Client: The target is a tail assembly chaperone, or possibly one domain of it. Its site combines a largely hydrophobic helical surface with a neighbouring loop.

Target sequence: MEKINAIKGGTEVQVNDKGDTIVCNFGSQEFYADFTELIDNLEKVKKYVAAEEFMRKPEIEQLRIMIGKTNEIMSDIDRVFGERTCKKVFGEITPSPILITDFFDQIIPIAQRYANGRNKELWEKYSRERNGGNINHNRNRQNRRHHK

Starting minibinder sequence: MPDYSDEQLRRGRAAFLAALSEEEKAFFSKIELNWLFVDALFDVAPQRPGESEDEVIRRIAAEAARLARAYIARRRAR

The predicted pose of the binder on its target:
Amino acid sequence: MEKINAIKGGTEVQVNDKGDTIVCNFGSQEFYADFTELIDNLEKVKKYVAAEEFMRKPEIEQLRIMIGKTNEIMSDIDRVFGERTCKKVFGEITPSPILITDFFDQIIPIAQRYANGRNKELWEKYSRERNGGNINHNRNRQNRRHHK
Amino acid sequence: MPDYSDEQLRRGRAAFLAALSEEEKAFFSKIELNWLFVDALFDVAPQRPGESEDEVIRRIAAEAARLARAYIARRRAR
Repeated sequence: MEKINAIKGGTEVQVNDKGDTIVCNFGSQEFYADFTELIDNLEKVKKYVAAEEFMRKPEIEQLRIMIGKTNEIMSDIDRVFGERTCKKVFGEITPSPILITDFFDQIIPIAQRYANGRNKELWEKYSRERNGGNINHNRNRQNRRHHK
Repeated sequence: MPDYSDEQLRRGRAAFLAALSEEEKAFFSKIELNWLFVDALFDVAPQRPGESEDEVIRRIAAEAARLARAYIARRRAR
């Protein structure tokens, strides 16, 4: 029996001042895969539109591509988090990579808090890698081979 | 979001950039300005009954400028 709800399989995360929530199943490996793929695709979009090859395109072509990418990102968000998630999170505005990154970066610490078991380790590893090994001594020590 | 023509996109983007001072534009890369413009295209309600094309374009440009200024204000507050 599937009584799908935040109580059984996920954590409710309040996403606006009106009290709307989305459900994030931080204990699910499937949700972890979907979430991380969404973030990776967002980063690919940011890299793609920053590339010199893209910037050489005619301005109208750039805008059409960016419009298409925005539509795809919106669809992916609603697929991963549930119907109407973009509306709840962003209200009547449409997200772009500029606006979306901060939202998803706020979710990752929550995932680390509420994930359990093996998924907690996955979320912690993802968080470290997403911070880019940004001069973090711990990352370099983790890559170091022990010779005893 | 409406299926805006190429001419509407060109006019809207030009109006957006014209609404910003040179100092405000300098806060952004070209691509960031284009993202703000795209966000405005999605934010603005479609052309209303009795509204001219020029009025829709002004609403789009005004929304993009609002987003740009909000972003500048957030950056300066930090």

Consultant: Binder helix 3 lies against target Leu63, Met66 and Ile67 and reaches the loop around Thr94, with helices 1 and 4 alongside. All structures and binding effects here come from computation, not measurement.

Client: Mutations are in the binder, and the baseline is the best design so far. Would p.Phe42Tyr with p.Arg74Lys raise or lower binding? Phe42 in helix 3 touches target Ile67, Thr70, Asn71, Met74 and Thr94; Arg74 in helix 4 pairs with target Asp102.

Consultant: Lower it, the predictions say. Tyr42 hydrogen-bonds to target Ile67 and Asn71 but leaves Met74 and Thr94, and Lys74 loses the salt bridge. Either loss could matter.

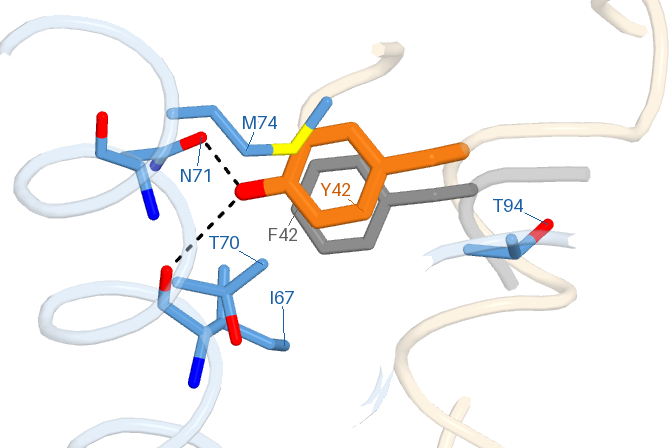
Binder p.Phe42Tyr, old side chain gray and new orange, with target Ile67, Thr70, Asn71 and Met74 in blue. The close-ups each come from a single predicted structure, whose polar contacts are dashed; the text follows the consensus of the predictions, so the two can differ.

Client: Should p.Trp35Tyr and p.Phe37Met go into affinity maturation? In helix 3, Trp35 contacts target Val45, Val49, Met66 and Pro97, and Phe37 contacts Leu63.

Consultant: No; they seem to undermine predicted binding severely. Met37 keeps target Leu63, but Tyr35 misses Val45. The smaller ring may underfill that hydrophobic pocket, though either mutation could contribute.

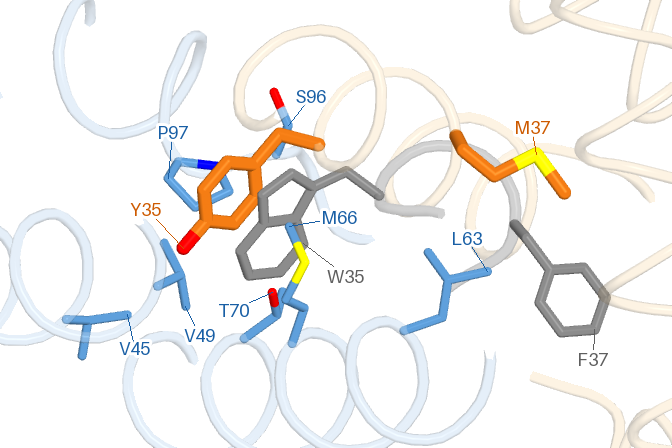
Binder p.Trp35Tyr and p.Phe37Met with target Val45, Val49, Leu63 and Met66.

Client: Say what p.Asp39Ser and p.Ala70Arg do to the interaction. Asp39 in helix 3 hydrogen-bonds to target Ser96; Ala70 in helix 4 has no lasting contact.

Consultant: They tighten it in the model, and this candidate becomes the baseline. Ser39 bonds to the target's Thr94 backbone, and Arg70 rests against Ile93. Together they probably fit the loop better.

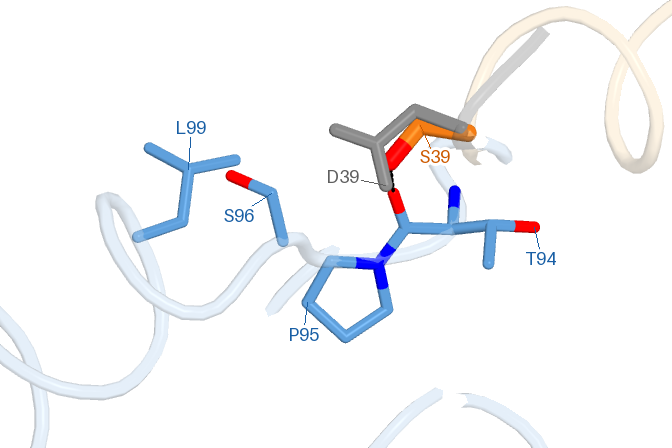
Binder p.Asp39Ser with target Thr94, Pro95 and Ser96.

Client: Do p.Met1Ile and p.Asn34Val hurt binding? Terminal Met1 touches target Ile67; Asn34 in helix 3 touches Leu63 and Met66.

Consultant: Yes, predicted binding suffers greatly. Val34 keeps both contacts, Ile1 only grazes Ile67, and binder Ser39 loses its hydrogen bond. Branched, nonpolar valine may suit this helical position poorly, but its effect isn't isolated.

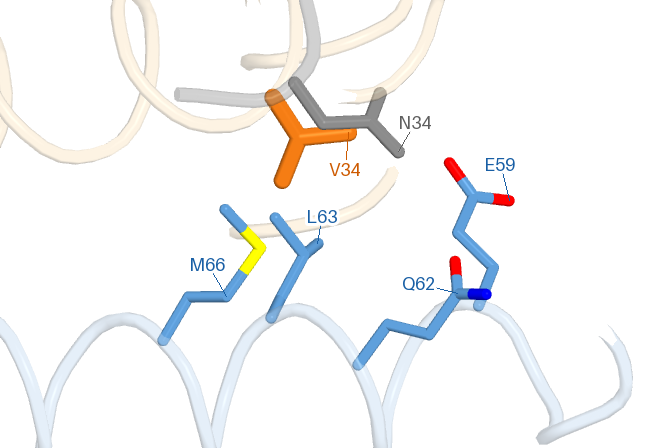
Binder p.Asn34Val with target Glu59, Leu63 and Met66.

Client: Good or bad for binding: p.Leu9Gln with p.Phe28Tyr? Leu9 in helix 1 meets target Ile60 and Arg64; Phe28, in a loop, has no regular partner.

Consultant: Bad, as modelled. The binder shifts, Gln9 meets target Pro58, and binder Met1 and Tyr4 lose contacts. Tyr28 stays unengaged. Leucine's hydrophobic bulk may help position helix 1.

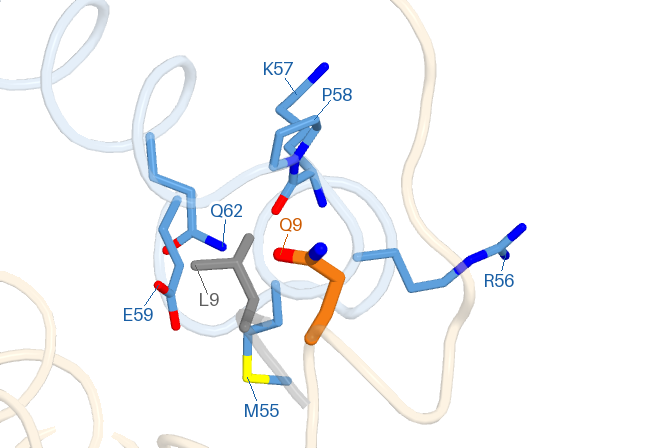
Binder p.Leu9Gln with target Pro58 and Glu59, the old binder overlaid on the new pose.

Client: Would p.Val38Ala with p.Leu41Lys raise or lower binding? Both helix 3 residues touch target Ile67, and Val38 also touches Met66.

Consultant: Lower it sharply, by prediction. No reliable bound arrangement emerges, so new contacts are unknown. Removing bulk and adding charge beside a hydrophobic surface plausibly spoils the fit.

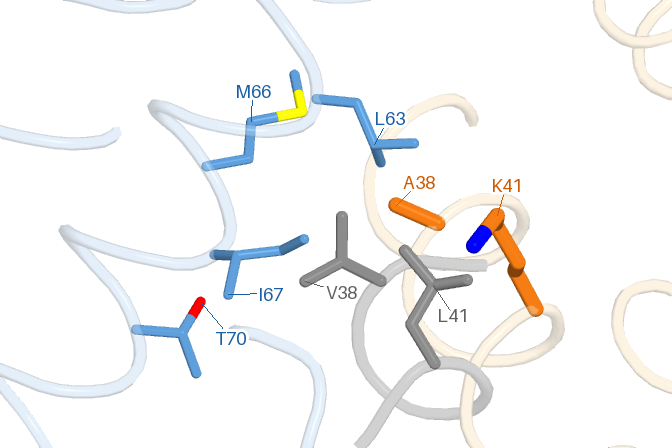
Binder p.Val38Ala and p.Leu41Lys with target Met66 and Ile67.

Client: Should p.Ile31Leu and p.Val38Trp go forward? In helix 3, Ile31 currently meets target Val49 and Met55, while Val38 covers Met66 and Ile67.

Consultant: No; expected binding falls steeply. The binder moves, putting Leu31 against target Lys46 and Ala50, and Trp38 against Gln62, Leu63 and Met66. Bonds to target Arg64 disappear. Tryptophan may be too large here.

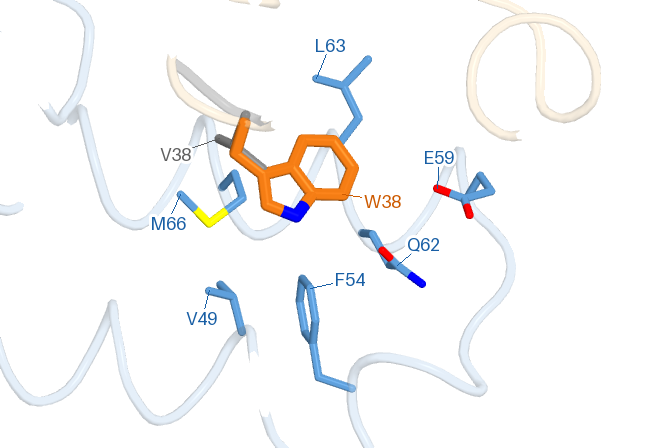
Binder p.Val38Trp with target Gln62, Leu63 and Met66, the old binder overlaid on the new pose.

Client: What do p.Asn34Tyr and p.Arg70Lys do to the interaction? Asn34 lies against target Leu63 and Met66, and Arg70 against Ile93.

Consultant: They greatly loosen the modelled interaction. Tyr34 adds target Gln62, Lys70 scarcely reaches Ile93, and binder Trp35 trades target Val49 for Thr70. The added ring may displace that neighbouring tryptophan, though the shorter lysine could also matter.

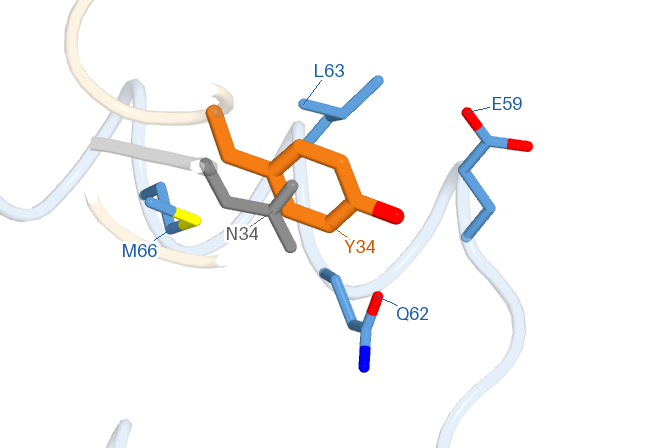
Binder p.Asn34Tyr with target Gln62, Leu63 and Met66.

Client: Do p.Phe42Met and p.Asp43Ile hurt? Phe42 spans target Ile67, Thr70, Asn71 and Thr94; its neighbour Asp43 touches Ile93 and hydrogen-bonds to Thr94.

Consultant: Yes, they hurt computed binding. Met42 retains only target Asn71 and Thr94. Ile43 lies along Glu92, Ile93 and Thr94, but its side chain cannot hydrogen-bond. That packing apparently fails to cover the losses.

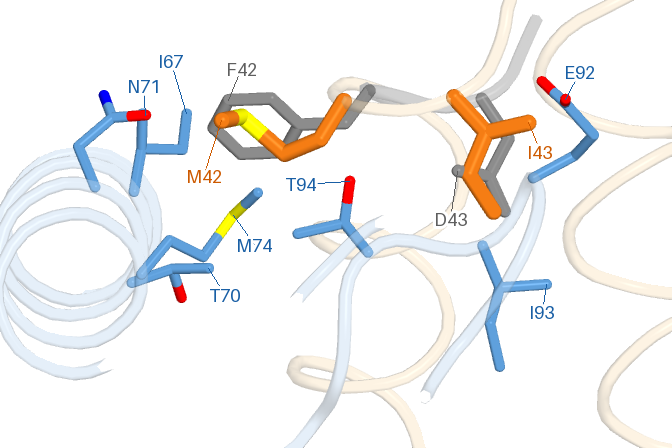
Binder p.Phe42Met and p.Asp43Ile with target Ile67, Asn71, Ile93 and Thr94.

Client: Good or bad: p.Asp43Ser with p.Arg75Gln? Asp43 bonds to target Thr94 at both backbone and side chain; Arg75 in helix 4 brushes Ile98.

Consultant: Bad for predicted binding. Ser43 keeps only the backbone bond, Gln75 has no stable contact, and binder Ser39 loses packing against Thr94. Serine at 43 probably holds the loop less fully.

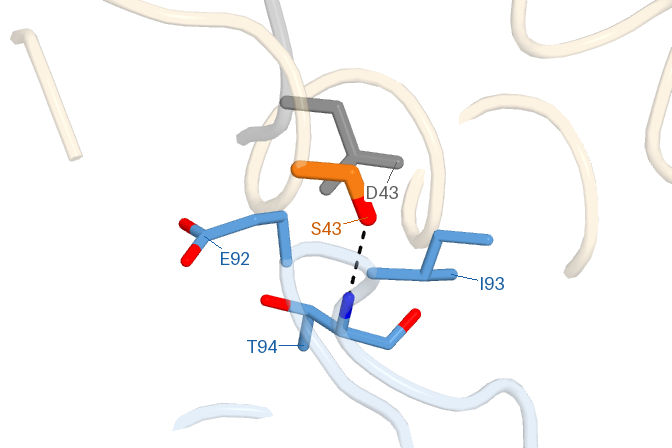
Binder p.Asp43Ser with target Glu92, Ile93 and Thr94.

Client: Would p.Phe27Tyr in helix 2 and p.Arg78Trp at the C-terminus raise or lower binding? Neither original residue consistently touches the target.

Consultant: Neither; binding is expected to stay about the same. The replacements make no lasting contact either, which may explain it. The baseline stands.

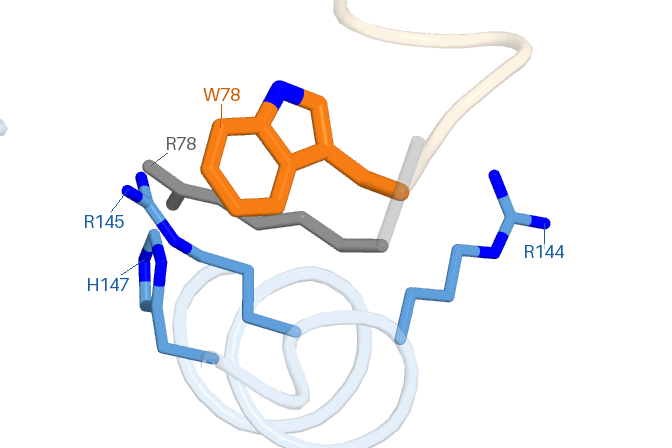
Binder p.Arg78Trp with target Arg144, Arg145 and His147.

Client: Should p.Ile31Val and p.Arg75Leu enter affinity maturation? Ile31 touches target Val49 and Met55, and Arg75 skims Ile98.

Consultant: Yes; they seem to boost predicted binding, and both join the baseline. Val31 keeps both partners, while Leu75 has none. Binder Lys30 gains target Met55 and a salt bridge to Glu59, which binder Asn34 also hydrogen-bonds. The smaller valine may let this end of helix 3 settle closer.

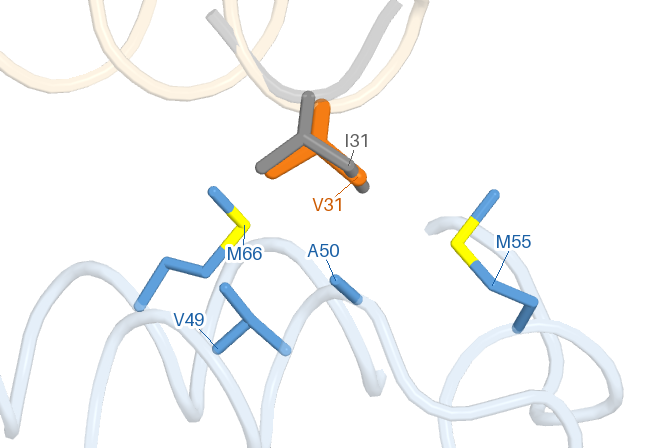
Binder p.Ile31Val with target Val49 and Met55.

Client: Say what p.Ser39Asp and p.Arg70Ala do. Ser39 bonds to the target's Thr94 backbone, and Arg70 now only brushes Ile93.

Consultant: They loosen the predicted interaction greatly. Asp39 still bonds to Thr94, but no longer to its backbone, and Ala70 loses contact. This reversal supports the serine and arginine pair without separating their contributions.

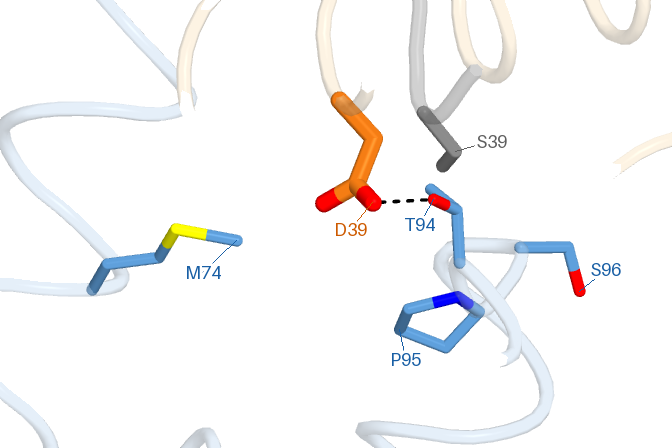
Binder p.Ser39Asp with target Met74, Thr94 and Ser96.

Client: Does p.Ser39Asp hurt alongside p.Asp6Pro? Ser39 holds target Thr94; Asp6 in helix 1 touches Ile60 and pairs with Arg64.

Consultant: Yes, heavily, in the model. Pro6 keeps Ile60 without the salt bridge, Asp39 bonds to the target's Ser96 backbone instead, and binder Phe42 loses Met74. Both candidates restoring aspartate fare poorly, suggesting the loop prefers small, neutral serine there.

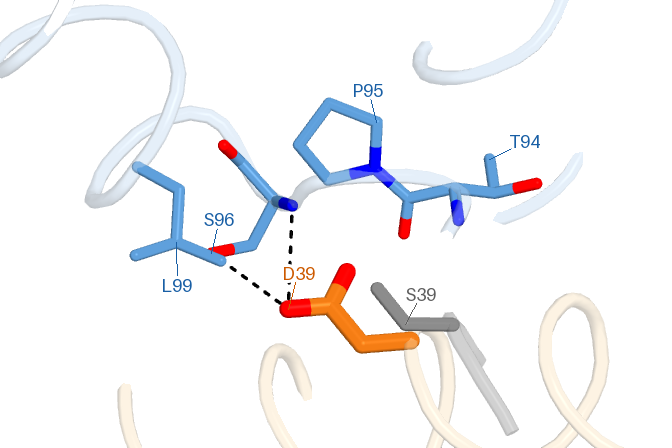
Binder p.Ser39Asp with target Thr94, Pro95 and Ser96.

Client: Good or bad: p.Val38Ala with p.Arg74Val? Val38 contacts target Met66 and Ile67; Arg74 now grazes Leu99.

Consultant: Bad, by prediction. Both replacements keep those partners, while binder Lys30 loses target Met55 and Ser39 moves its bond to target Pro95. Alanine may fill the space less well. The steeper drop when it accompanies Lys41 hints that the lysine adds harm, though the baselines differ.

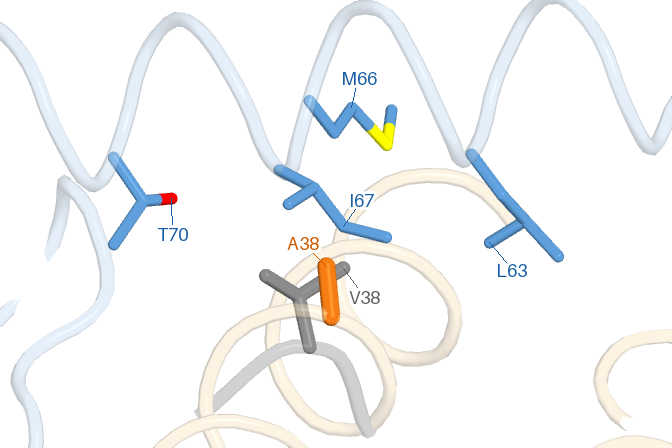
Binder p.Val38Ala with target Met66 and Ile67.

Client: Would p.Tyr4Phe with p.Arg74Lys raise or lower binding? Tyr4, in the opening loop, bonds through its backbone to target Arg64; Arg74 skims Leu99.

Consultant: Neither; computed binding holds, and the baseline stays. Phe4 keeps the bond, which needs no hydroxyl, and Lys74 meets Leu99. Elsewhere, added packing may offset lost polar contacts. This makes Tyr42 the likelier problem in the first candidate.

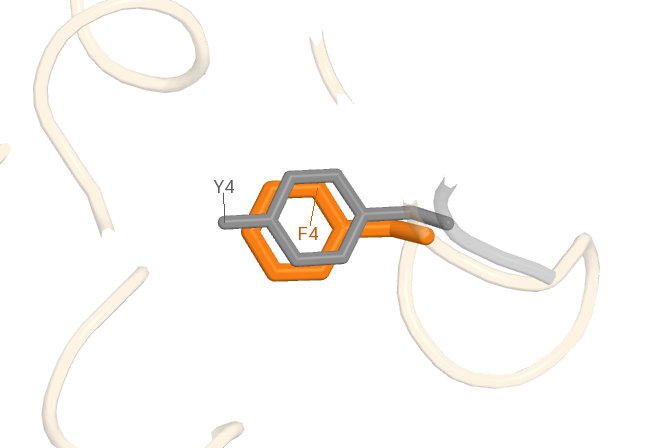
Binder p.Tyr4Phe, with no target residue near enough to draw.

Client: Should p.Arg13Phe and p.Phe42Ala go forward? Arg13 in helix 1 pairs with target Glu59; Phe42 contacts Ile67, Thr70, Asn71, Met74 and Thr94.

Consultant: No; they severely undermine modelled binding. Phe13 touches Glu59 without a salt bridge, Ala42 keeps only Thr94, and binder Leu41 loses Ile67. Lost charge pairing and lost packing may both count.

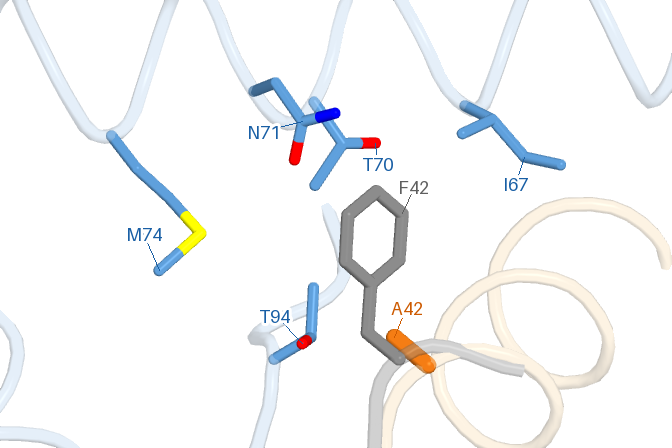
Binder p.Phe42Ala with target Ile67, Thr70, Asn71, Met74 and Thr94.

Client: What do p.Ser5Trp and p.Trp35Met do to the interaction? Loop residue Ser5 grazes target Arg64; Trp35 sits among Val45, Val49, Met66 and Pro97.

Consultant: They are predicted to loosen it drastically, leaving no trustworthy placement to inspect. Both candidates replacing Trp35 fare very poorly, suggesting the pocket needs its broad ring, although each carries another mutation.

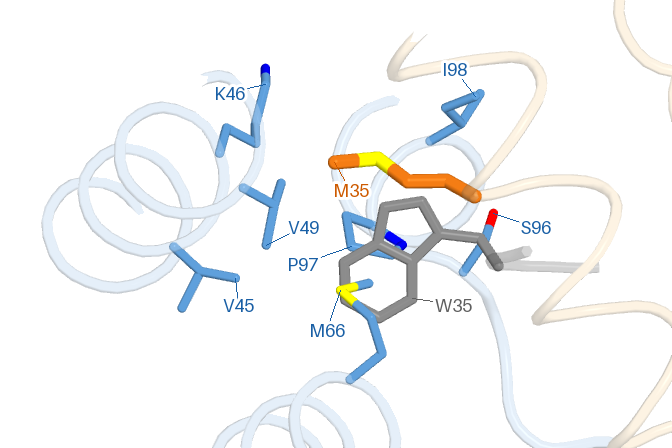
Binder p.Trp35Met with target Val45, Val49, Met66 and Pro97.

Client: Do p.Leu67Tyr and p.Tyr71Gln hurt? In helix 4, Leu67 touches target Ile93; Tyr71 touches Ile98 and hydrogen-bonds to Arg145.

Consultant: No, they help predicted binding and enter the baseline. Tyr67 keeps target Ile93, Gln71 merely brushes Ile98 and Leu99, and binder Asn34 loses its bond to Glu59. These contacts don't explain the gain.

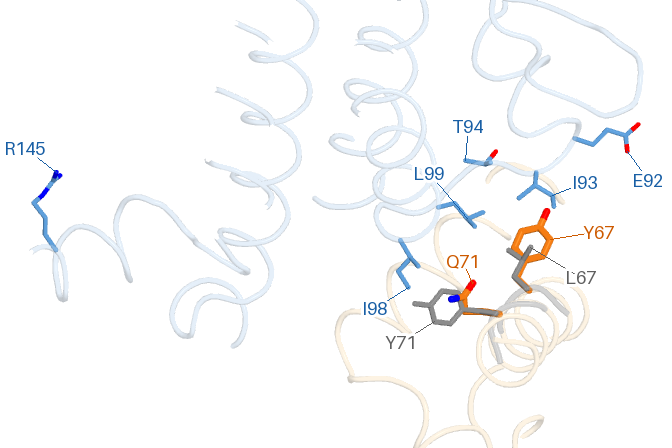
Binder p.Leu67Tyr and p.Tyr71Gln with target Ile93, Ile98, Leu99 and Arg145.

Client: Which design is best overall?

Consultant: That one, predicted to be far better than the start, with a confidently modelled interface. It carries p.Ile31Val, p.Asp39Ser, p.Leu67Tyr, p.Ala70Arg, p.Tyr71Gln and p.Arg75Leu.

Final sequence: MPDYSDEQLRRGRAAFLAALSEEEKAFFSKVELNWLFVSALFDVAPQRPGESEDEVIRRIAAEAARYARRQIARLRAR

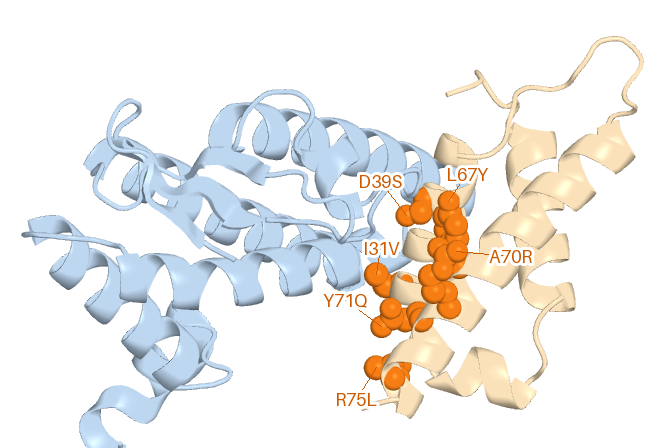
The final complex, target pale blue and binder pale orange, with side chains changed from the start as orange spheres.

Client: What does this target want from a binder?

Consultant: The predictions favor a closely fitted hydrophobic face on binder helix 3: large aromatics at 35 and 42, compact valines at 31 and 38, and nonpolar support from Phe37 and Leu41, with modest, polar Asn34 among them. Binder Ser39 and Asp43 hydrogen-bond to target Thr94, while Tyr67 and Arg70 cover target Ile93. At the edge, binder Leu9 packs against target Ile60, Asp6 pairs with target Arg64, and Arg13 and Lys30 pair with target Glu59.

Because the mutations come in pairs, individual preferences remain inferences. The predictions argue against shrinking binder residues 35, 38 or 42, putting large rings at 34 or 38, adding charge at 39 or 41, making 9 or 42 more polar, and giving up the hydrogen bonds of Asp43.